The target is a DUF4412 domain-containing protein from Bacteroidota.

Target sequence: MNKLLLPLMLIFINIGYGQKFFSEGTITYAVMTTVDGKPIAEGVYSVQQIKGSFTRVELNSPVGKTITLFNARDEEGAILQEFGSQKIMIPVTKENIEERNAKYHDIVFTTTNETKQILDYTCNKAKTVLSDSTVIEAYYSKDLITDNLGIGFQFGKLPGLALEFSSVSGNKAVKYNVLSINFEPVPIQIFDLPTSGYRVMSFEESRKKK

Starting minibinder: QKEKINLSEFFKEFIKDFKEQIEELTKEGASSDDLYKLFSSVFEFVDQNFDGGSSSELKKFKKLMKDAYLEVKKR

This is the structural model for those sequences.
């Protein structure tokens, strides 16, 4: 009469892993740029942080860094640039960010059943081609869900978080590969605009065509 | 209280900083490969962060950077 032990083993097998809602945390990417298949920059990485309506996207290189701060609730932020001895702050609105990212506004990804294991996640492949013939490929995880477009700020419209993505235009390729995903609390202070140490340039001046 | 800067002033100050960095690296015996990596990183950073296709100051900056690289490569 001890045949009930088999049902317990089946119950254990049916306990699966669910999706994670990513509304706070830190993603770090290695960034590689190649021209004609040769690396043209080393030591480039991106640190991307989200806390509710706040996003912080940092791109680091040996020669400088750029930090884009944005608060989706207030629809405002700034671009901070450190380059040589220069520290510049460019205040931005939502409309300014959208103008800077205009080429990504209307993208539609074609998704496939091709998969790749990246960290602990099975990722699906997606591809799109921009109007300027730039090819974007991404591997995204359906198990990492976010309702905030701040992460992947240069493009969106994927059904999950991209852990690897590339942009290829002519003989130049830029590739992001995830190094880590951290779900620990993010200090609110890192989203504060600096009050000193930066010189101010308007967004219009930074985009000056003439 | 915050100082303002325009694009022309930014590039003039960057060119000065970059020339000083090249001179220091050359004095320290940097290889042509080391200098190529530096120049490539600077051009990529500028291309990613500025509208490089239209500004006369950006074009002047890129020309000065290229000339500095070629001058060091001759040595």
């Amino acid at each position: 009469m001890n045949k009930l032990l088999l049902p317990l083993m089946l119950i254990f097998i049916n306990i699966g892993y669910g999706q994670k809602f990513f509304s706070e945390g830190t993603i770090t990417y290695a960034v590689m740029t190649t021209v004609d298949g040769k690396p043209i920059a080393e030591g480039v990485y991106s640190v991307q942080q989200i806390k509710g309506s706040f996003t912080r996207v940092e791109l680091n290189s040996p020669v400088g860094k750029t930090i884009t701060l944005f608060n989706a609730r207030d629809e405002e932020g700034a671009i901070l640039q450190e380059f040589g001895s220069q520290k510049i702050m460019i205040p931005v609105t939502k409309e300014n960010i959208e103008e800077r990212n205009a080429k990504y506004h209307d993208i539609v990804f074609t998704t496939t059943n091709e998969t790749k294991q990246i960290l602990d996640y099975t990722c699906n492949k997606a591809k799109t081609v921009l109007s300027d013939s730039t090819v974007i490929e991404a591997y995204y995880s359906k198990d990492l869900i976010t309702d905030n477009l701040g992460i992947g700020f240069q493009f969106g419209k994927l059904p999950g978080l991209a852990l690897e993505f590339s942009s290829v235009s002519g003989n130049k390729a830029v590739k992001y590969n995830v190094l880590s995903i951290n779900f620990e609390p993010v200090p609110i202070q890192i989203f504060d605009l600096p009050t000193s140490g930066y010189r101010v340039m308007s967004f219009e001046e930074s985009r000056k065509k003439k | 209280q915050k100082e303002k800067i325009n694009l022309s002033e930014f590039f003039k100050e960057f060119i000065k900083d970059f020339k000083e960095q090249i001179e220091e690296l050359t004095k320290e015996g940097a290889s042509s490969d080391d200098l190529y990596k530096l120049f490539s990183s600077v051009f990529e950073f500028v291309d990613q962060n500025f509208d490089g296709g239209s500004s006369s100051e950006l074009k002047k900056f890129k020309k000065l950077m290229k000339d500095a690289y070629l001058e060091v490569k001759k040595r």

All structures and outcomes here come from computational prediction and scoring, and none has been checked by experiment.

## Candidate 1: E3D

E3D shortens the binder's loop residue Glu3, which lies against target Arg199 and forms a backbone hydrogen bond with target Val200. Predicted binding is essentially unchanged, so the starting design remains the incumbent, the best so far. Asp3 keeps the backbone bond but leaves Arg199, suggesting that this packing contributes little.

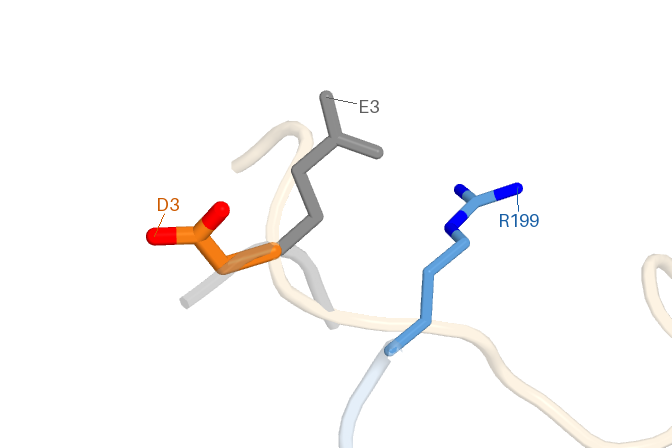
E3D beside target Arg199, with the old side chain gray, the new one orange and target residues blue. These views use one predicted model apiece and draw its polar contacts as dashes; the text counts only contacts that most of the models share.

## Candidate 2: E44K

In the binder's second helix, Glu44 touches target Thr33 and forms a salt bridge with target Lys172. E44K reverses its charge. The replacement is predicted to impair binding and is dropped. Lys44 hydrogen-bonds to Thr33, but that probably cannot repay the lost attraction to Lys172.

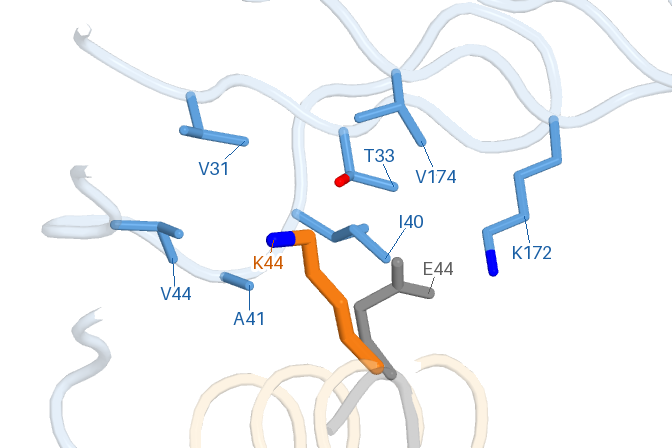
E44K among target residues including Thr33, Ile40 and Lys172.

## Candidate 3: N6D

N6D puts an acid in place of the binder's Asn6, a loop residue resting against target Glu205. The candidate scores about level with the incumbent, which stays. Asp6 still touches Glu205, and the nearness of two negative charges appears tolerable.

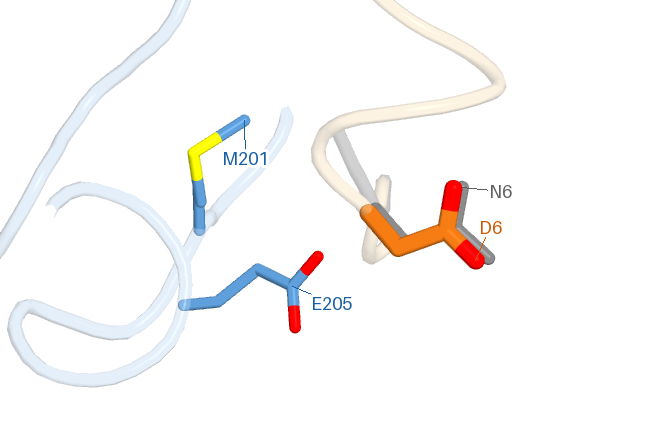
N6D near target Met201 and Glu205.

## Candidate 4: Q48Y

Gln48, in the binder's second helix, only grazes target Leu59 and Arg100. With Q48Y, the design is expected to be a stronger binder and becomes the incumbent. Tyr48 packs against target Leu59 and Thr66, and its backbone hydrogen-bonds to Arg100. The broad ring likely fills space that glutamine leaves open.

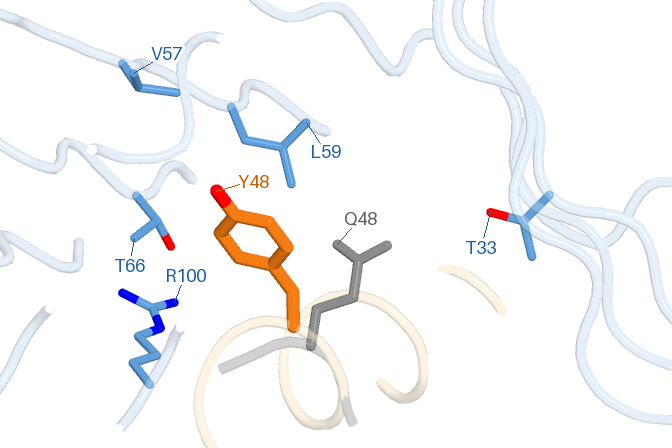
Q48Y with target Leu59, Thr66 and Arg100.

## Candidate 5: S54Y

S54Y enlarges the binder's loop residue Ser54, which brushes target Lys208 and Lys209. The prediction hardly moves, and serine is retained. Tyr54 meets target Lys210, while binder Lys2 loses contact with target Met89, Pro194 and Thr195, so gains and losses may cancel.

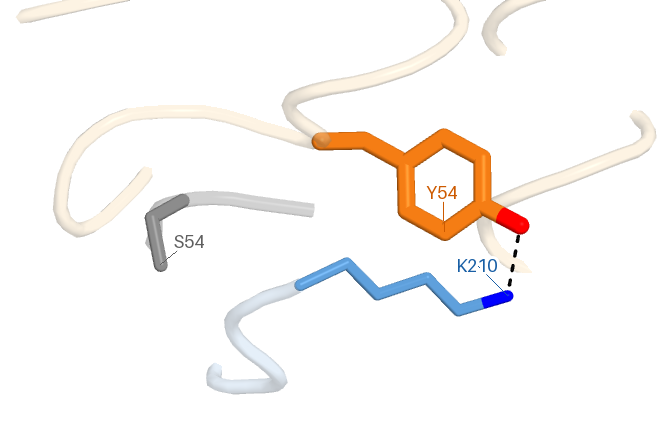
S54Y beside target Lys210, with the old binder overlaid on the new pose.

## Candidate 6: N49H

The binder's Asn49, on the second helix, packs against and hydrogen-bonds to target Thr66 and Gln81. N49H gives it a ring. This candidate is predicted to bind far worse and is discarded. His49 touches both partners but loses the bond to Gln81, and binder Tyr48 comes away from Thr66. The site seems to need asparagine's compact shape and bonding geometry.

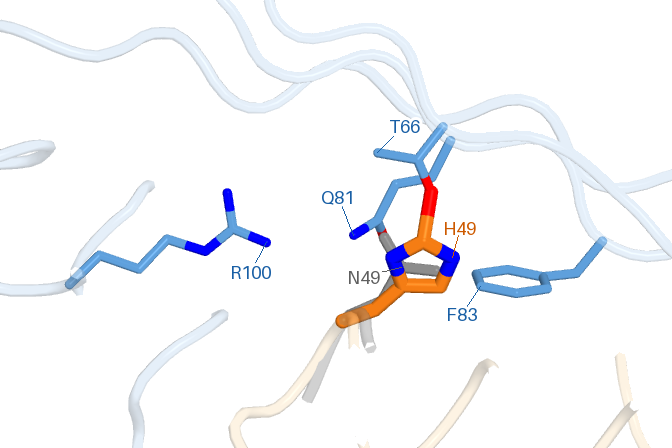
N49H amid target Thr66, Gln81, Phe83 and Arg100.

## Candidate 7: G52N

G52N adds a side chain to the binder's Gly52, a loop residue skimming target Arg207 and Lys209. The score is much the same, and the incumbent stands. Asn52 makes only glancing contact with target Ser206, Arg207 and Lys208, probably too little to matter.

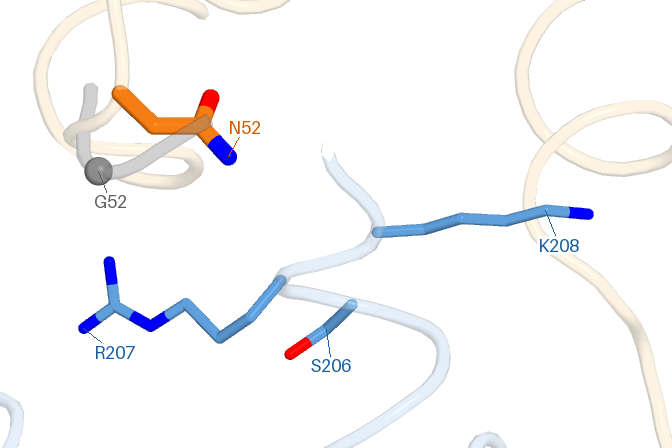
G52N near target Ser206, Arg207 and Lys208.

## Candidate 8: N6D

N6D returns, now alongside Tyr48, with the binder's Asn6 still lying against target Glu205. Again the predicted effect is neutral, and asparagine stays. Asp6 sits close to the like-charged Glu205, and a new salt bridge between binder Glu9 and target Arg199 brings no evident net gain.

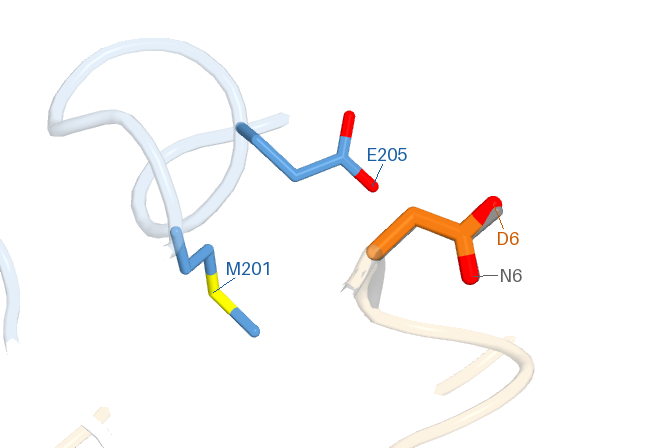
N6D shown with target Met201 and Glu205.

## Candidate 9: F14M

On the binder's first helix, Phe14 leans on target Phe83. F14M exchanges its rigid ring for a flexible hydrophobic chain. The candidate is superior by the score and takes over as incumbent. Met14 keeps the Phe83 contact, and binder Asp17 gains a hydrogen bond to target Gln86. Methionine may let this stretch of helix settle more comfortably against the target.

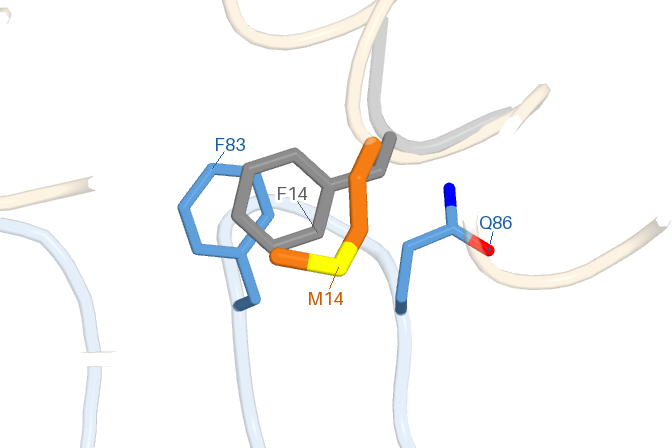
F14M beside target Phe83 and Gln86.

## Candidate 10: F45Y

F45Y adds a hydroxyl to the binder's Phe45, which reaches from the second helix to target Gly64, Lys65, Glu82 and Phe83. Predicted binding holds steady, so phenylalanine stays. Tyr45 keeps those contacts, touches target Val63 and hydrogen-bonds to the Glu82 backbone. That bond may only offset the cost of taking the hydroxyl out of water.

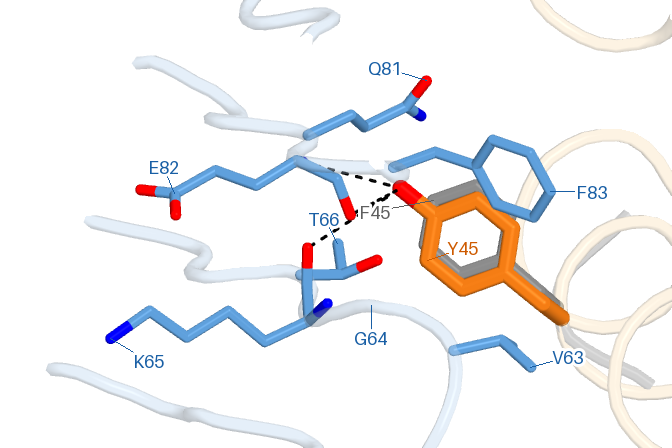
F45Y with target residues including Val63, Lys65, Glu82 and Phe83.

## Candidate 11: Q1L

Q1L makes the binder's first residue, which has no lasting target contact, hydrophobic. The design is expected to bind about as well as before and is not adopted. Leu1 finds no steady partner either, which likely explains the indifference.

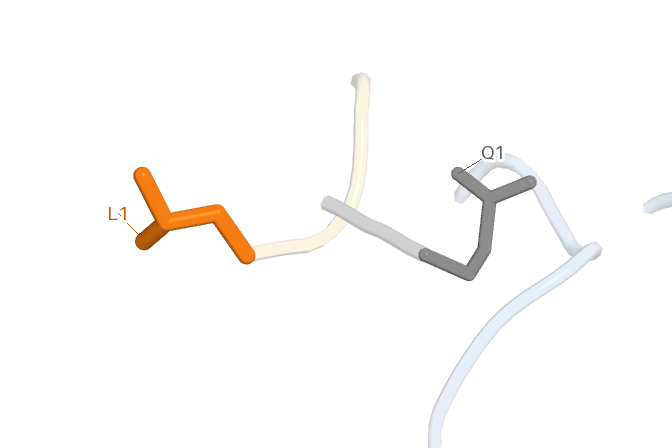
Q1L with the old binder overlaid on the new pose and no target residue near enough to draw.

## Candidate 12: S41V

Ser41, on the binder's second helix, sits against target Val63. S41V introduces a branched, nonpolar side chain. The result is far inferior by the score and is rejected. Val41 touches target Ala41 and Val44 as well as Val63, but target Ile40 loses its backbone hydrogen bond with binder Ser40 and its packing with binder Glu44. The added bulk plausibly shifts the helix, buying local contacts at its neighbors' expense.

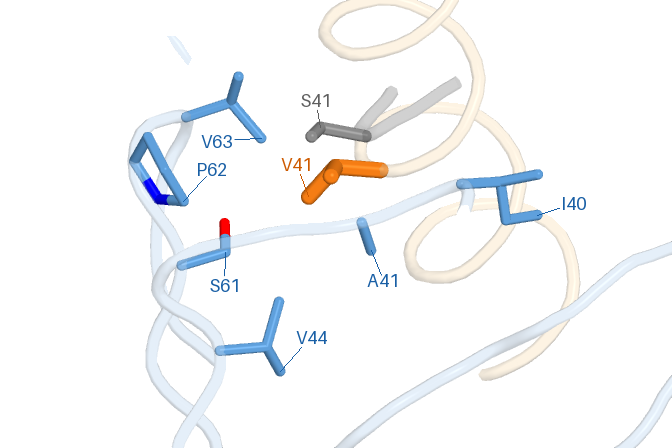
S41V among target Ile40, Ala41, Val44 and Val63.

## Candidate 13: I5V, F10H, V42T

I5V, F10H and V42T arrive together. The binder's loop residue Ile5 touches target Arg199 and Met201 and pairs its backbone with Val200. Binder Phe10, in the first helix, contacts target Gln86, Ile88 and Met201, while binder Val42, in the second, meets target Val63 and Phe83.

The combination is predicted to improve binding and becomes the incumbent. Val5 and His10 keep the same partners, and Thr42 retains only Phe83. Elsewhere, binder Tyr36 reaches target Lys38, and binder Ser55 reaches target Lys208. A subtle repositioning may be responsible, but no single replacement can take the credit.

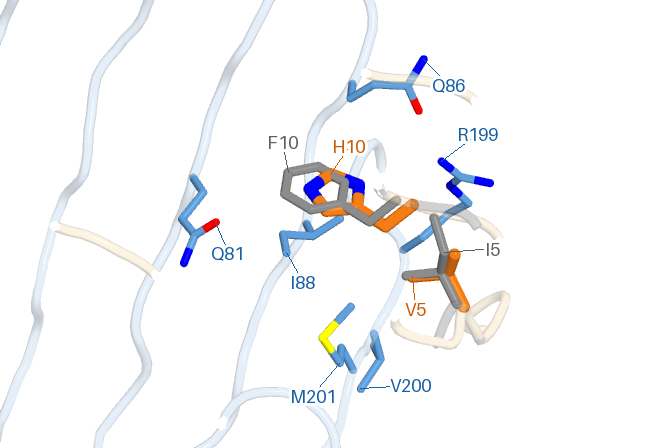
F10H and I5V with target Gln86, Ile88, Arg199 and Met201.

## Candidate 14: F18M

F18M replaces the binder's Phe18, a first-helix residue at the fringe of target Phe83. A weaker binder is expected, so the incumbent is kept. Met18 is just as marginal to Phe83, and the recent contacts of binder Tyr36 and Ser55 disappear. Perhaps the ring supports the binder's own fold.

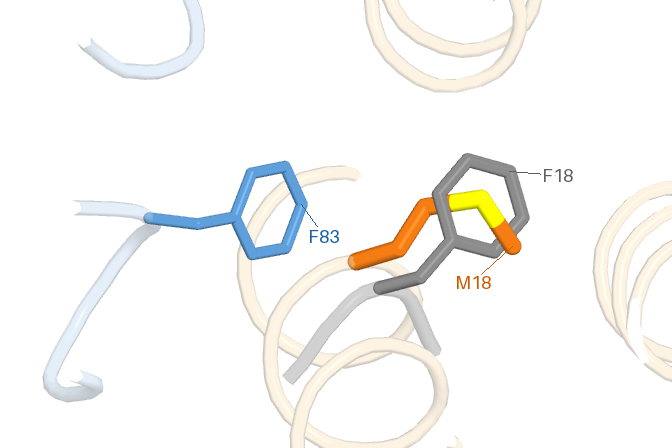
F18M near target Phe83.

## Candidate 15: M14N, Y36W, N49L

This candidate combines M14N, Y36W and N49L. In the incumbent, Met14 touches target Phe83, second-helix Tyr36 touches target Lys38, and Asn49 hydrogen-bonds to target Thr66 and Gln81. The set is predicted to impair binding severely and is dropped. Asn14 still meets Phe83, Trp36 has no stable partner, and Leu49 packs without hydrogen bonds. Losing those bonds is a plausible cause, consistent with N49H, though the effects cannot be separated.

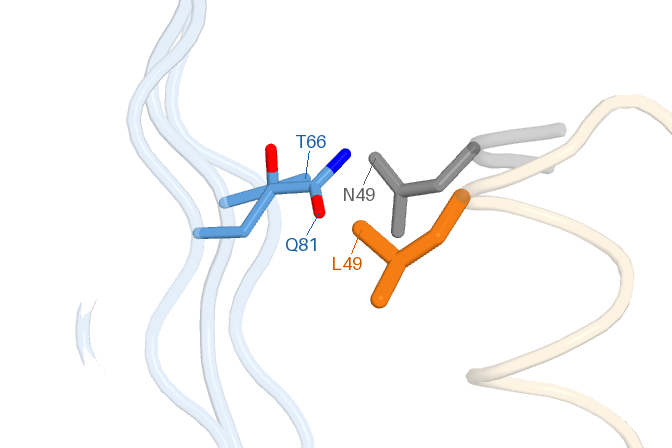
N49L beside target Thr66 and Gln81.

## Candidate 16: D51H

D51H removes the negative charge of the binder's Asp51, a loop residue with no persistent target contact in the incumbent. The design is predicted to bind far worse and is set aside. Its placement on the target is too uncertain for contacts to explain the result. Aspartate might shape the loop or complement nearby positive charge, since it pairs with target Lys209 in the starting design.

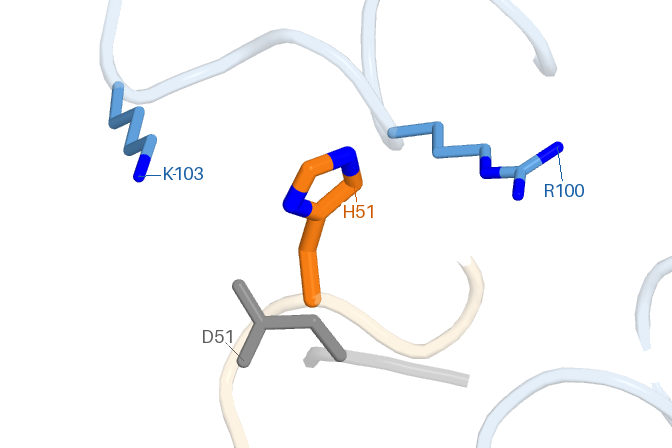
D51H with target Arg100 and Lys103.

## Candidate 17: M14Y, D51N, S54I

M14Y, D51N and S54I alter the binder's Met14, against target Phe83; its unpartnered Asp51; and its Ser54, now hydrogen-bonded to the backbone of target Lys209. By the score this candidate is greatly inferior, and the incumbent stays. Tyr14 keeps the Phe83 contact, Asn51 grazes target Arg100, and Ile54 loses its hold, as does binder Ser55. A disturbed loop would fit with D51H, but the ring at position 14 may also contribute.

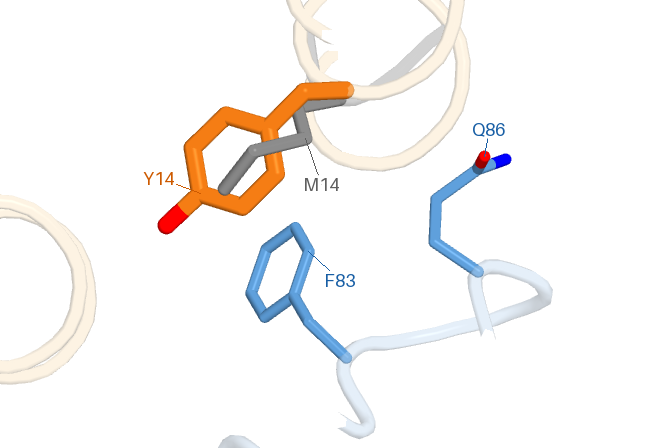
M14Y beside target Phe83 and Gln86.

## Candidate 18: E3D, N6F, D17N

Here E3D joins N6F and D17N. Binder Glu3 contacts target Arg199 and Val200, and binder Asn6 touches target Glu205. The binder's first-helix Asp17 rests on target Gly84 and hydrogen-bonds to Ser85 and Gln86. The design is expected to be a much weaker binder and is rejected. None of the new residues keeps a steady target contact. Since E3D alone is neutral in the starting design, suspicion falls on N6F, D17N or the combination.

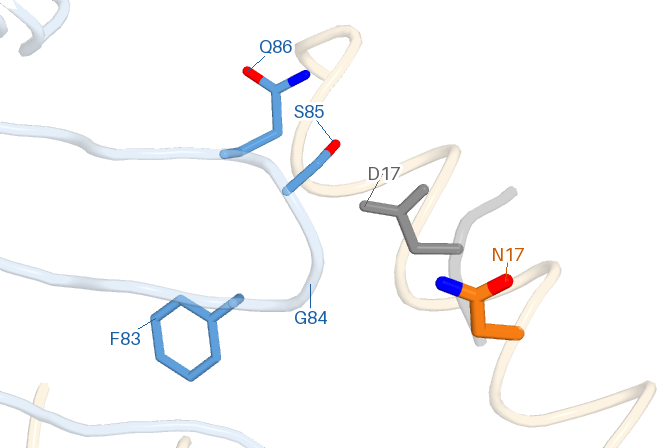
D17N with target Phe83, Gly84, Ser85 and Gln86.

## What the target wants

The best design overall is candidate 13, which carries I5V, F10H, F14M, V42T and Q48Y. It is predicted to bind far better than the start, with a confidently modelled interface.

Final sequence: QKEKVNLSEHFKEMIKDFKEQIEELTKEGASSDDLYKLFSSTFEFVDYNFDGGSSSELKKFKKLMKDAYLEVKKR

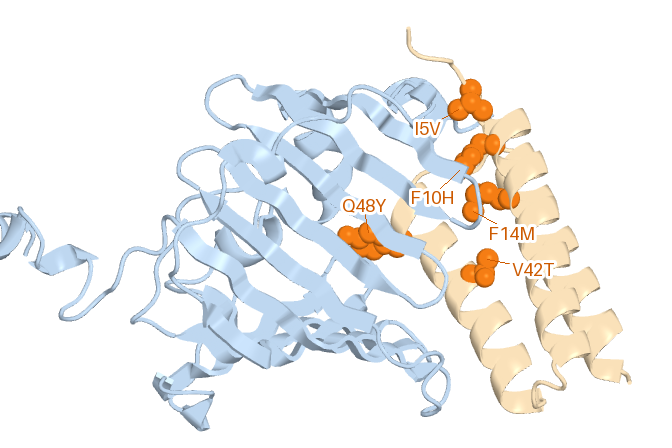
The final complex, with the target pale blue, the binder pale orange and side chains that differ from the start as orange spheres.

Along the binder's second helix, the predictions favor a small residue at 41 against target Val63, an acid at 44 facing target Lys172, and an aromatic ring at 45 reaching target Phe83. They also favor tyrosine at 48 over target Leu59 and Thr66, and asparagine at 49 bonding to target Thr66 and Gln81.

On the first helix, they prefer methionine to phenylalanine at 14, against target Phe83, but the reverse at 18. The best design also keeps Asp17 bonded to target Ser85 and Gln86, and the backbones of positions 3 and 5 paired with target Val200. Binder Val5, His10 and Thr42 are supported only as a set.

The predictions argue against positive charge at binder position 44, branched bulk at 41, disrupting the hydrogen bonds at 49, and replacing Asp51, despite its lack of a steady partner. The single replacements tried at 1, 3, 6, 52 and 54, all outside the helices, make little difference.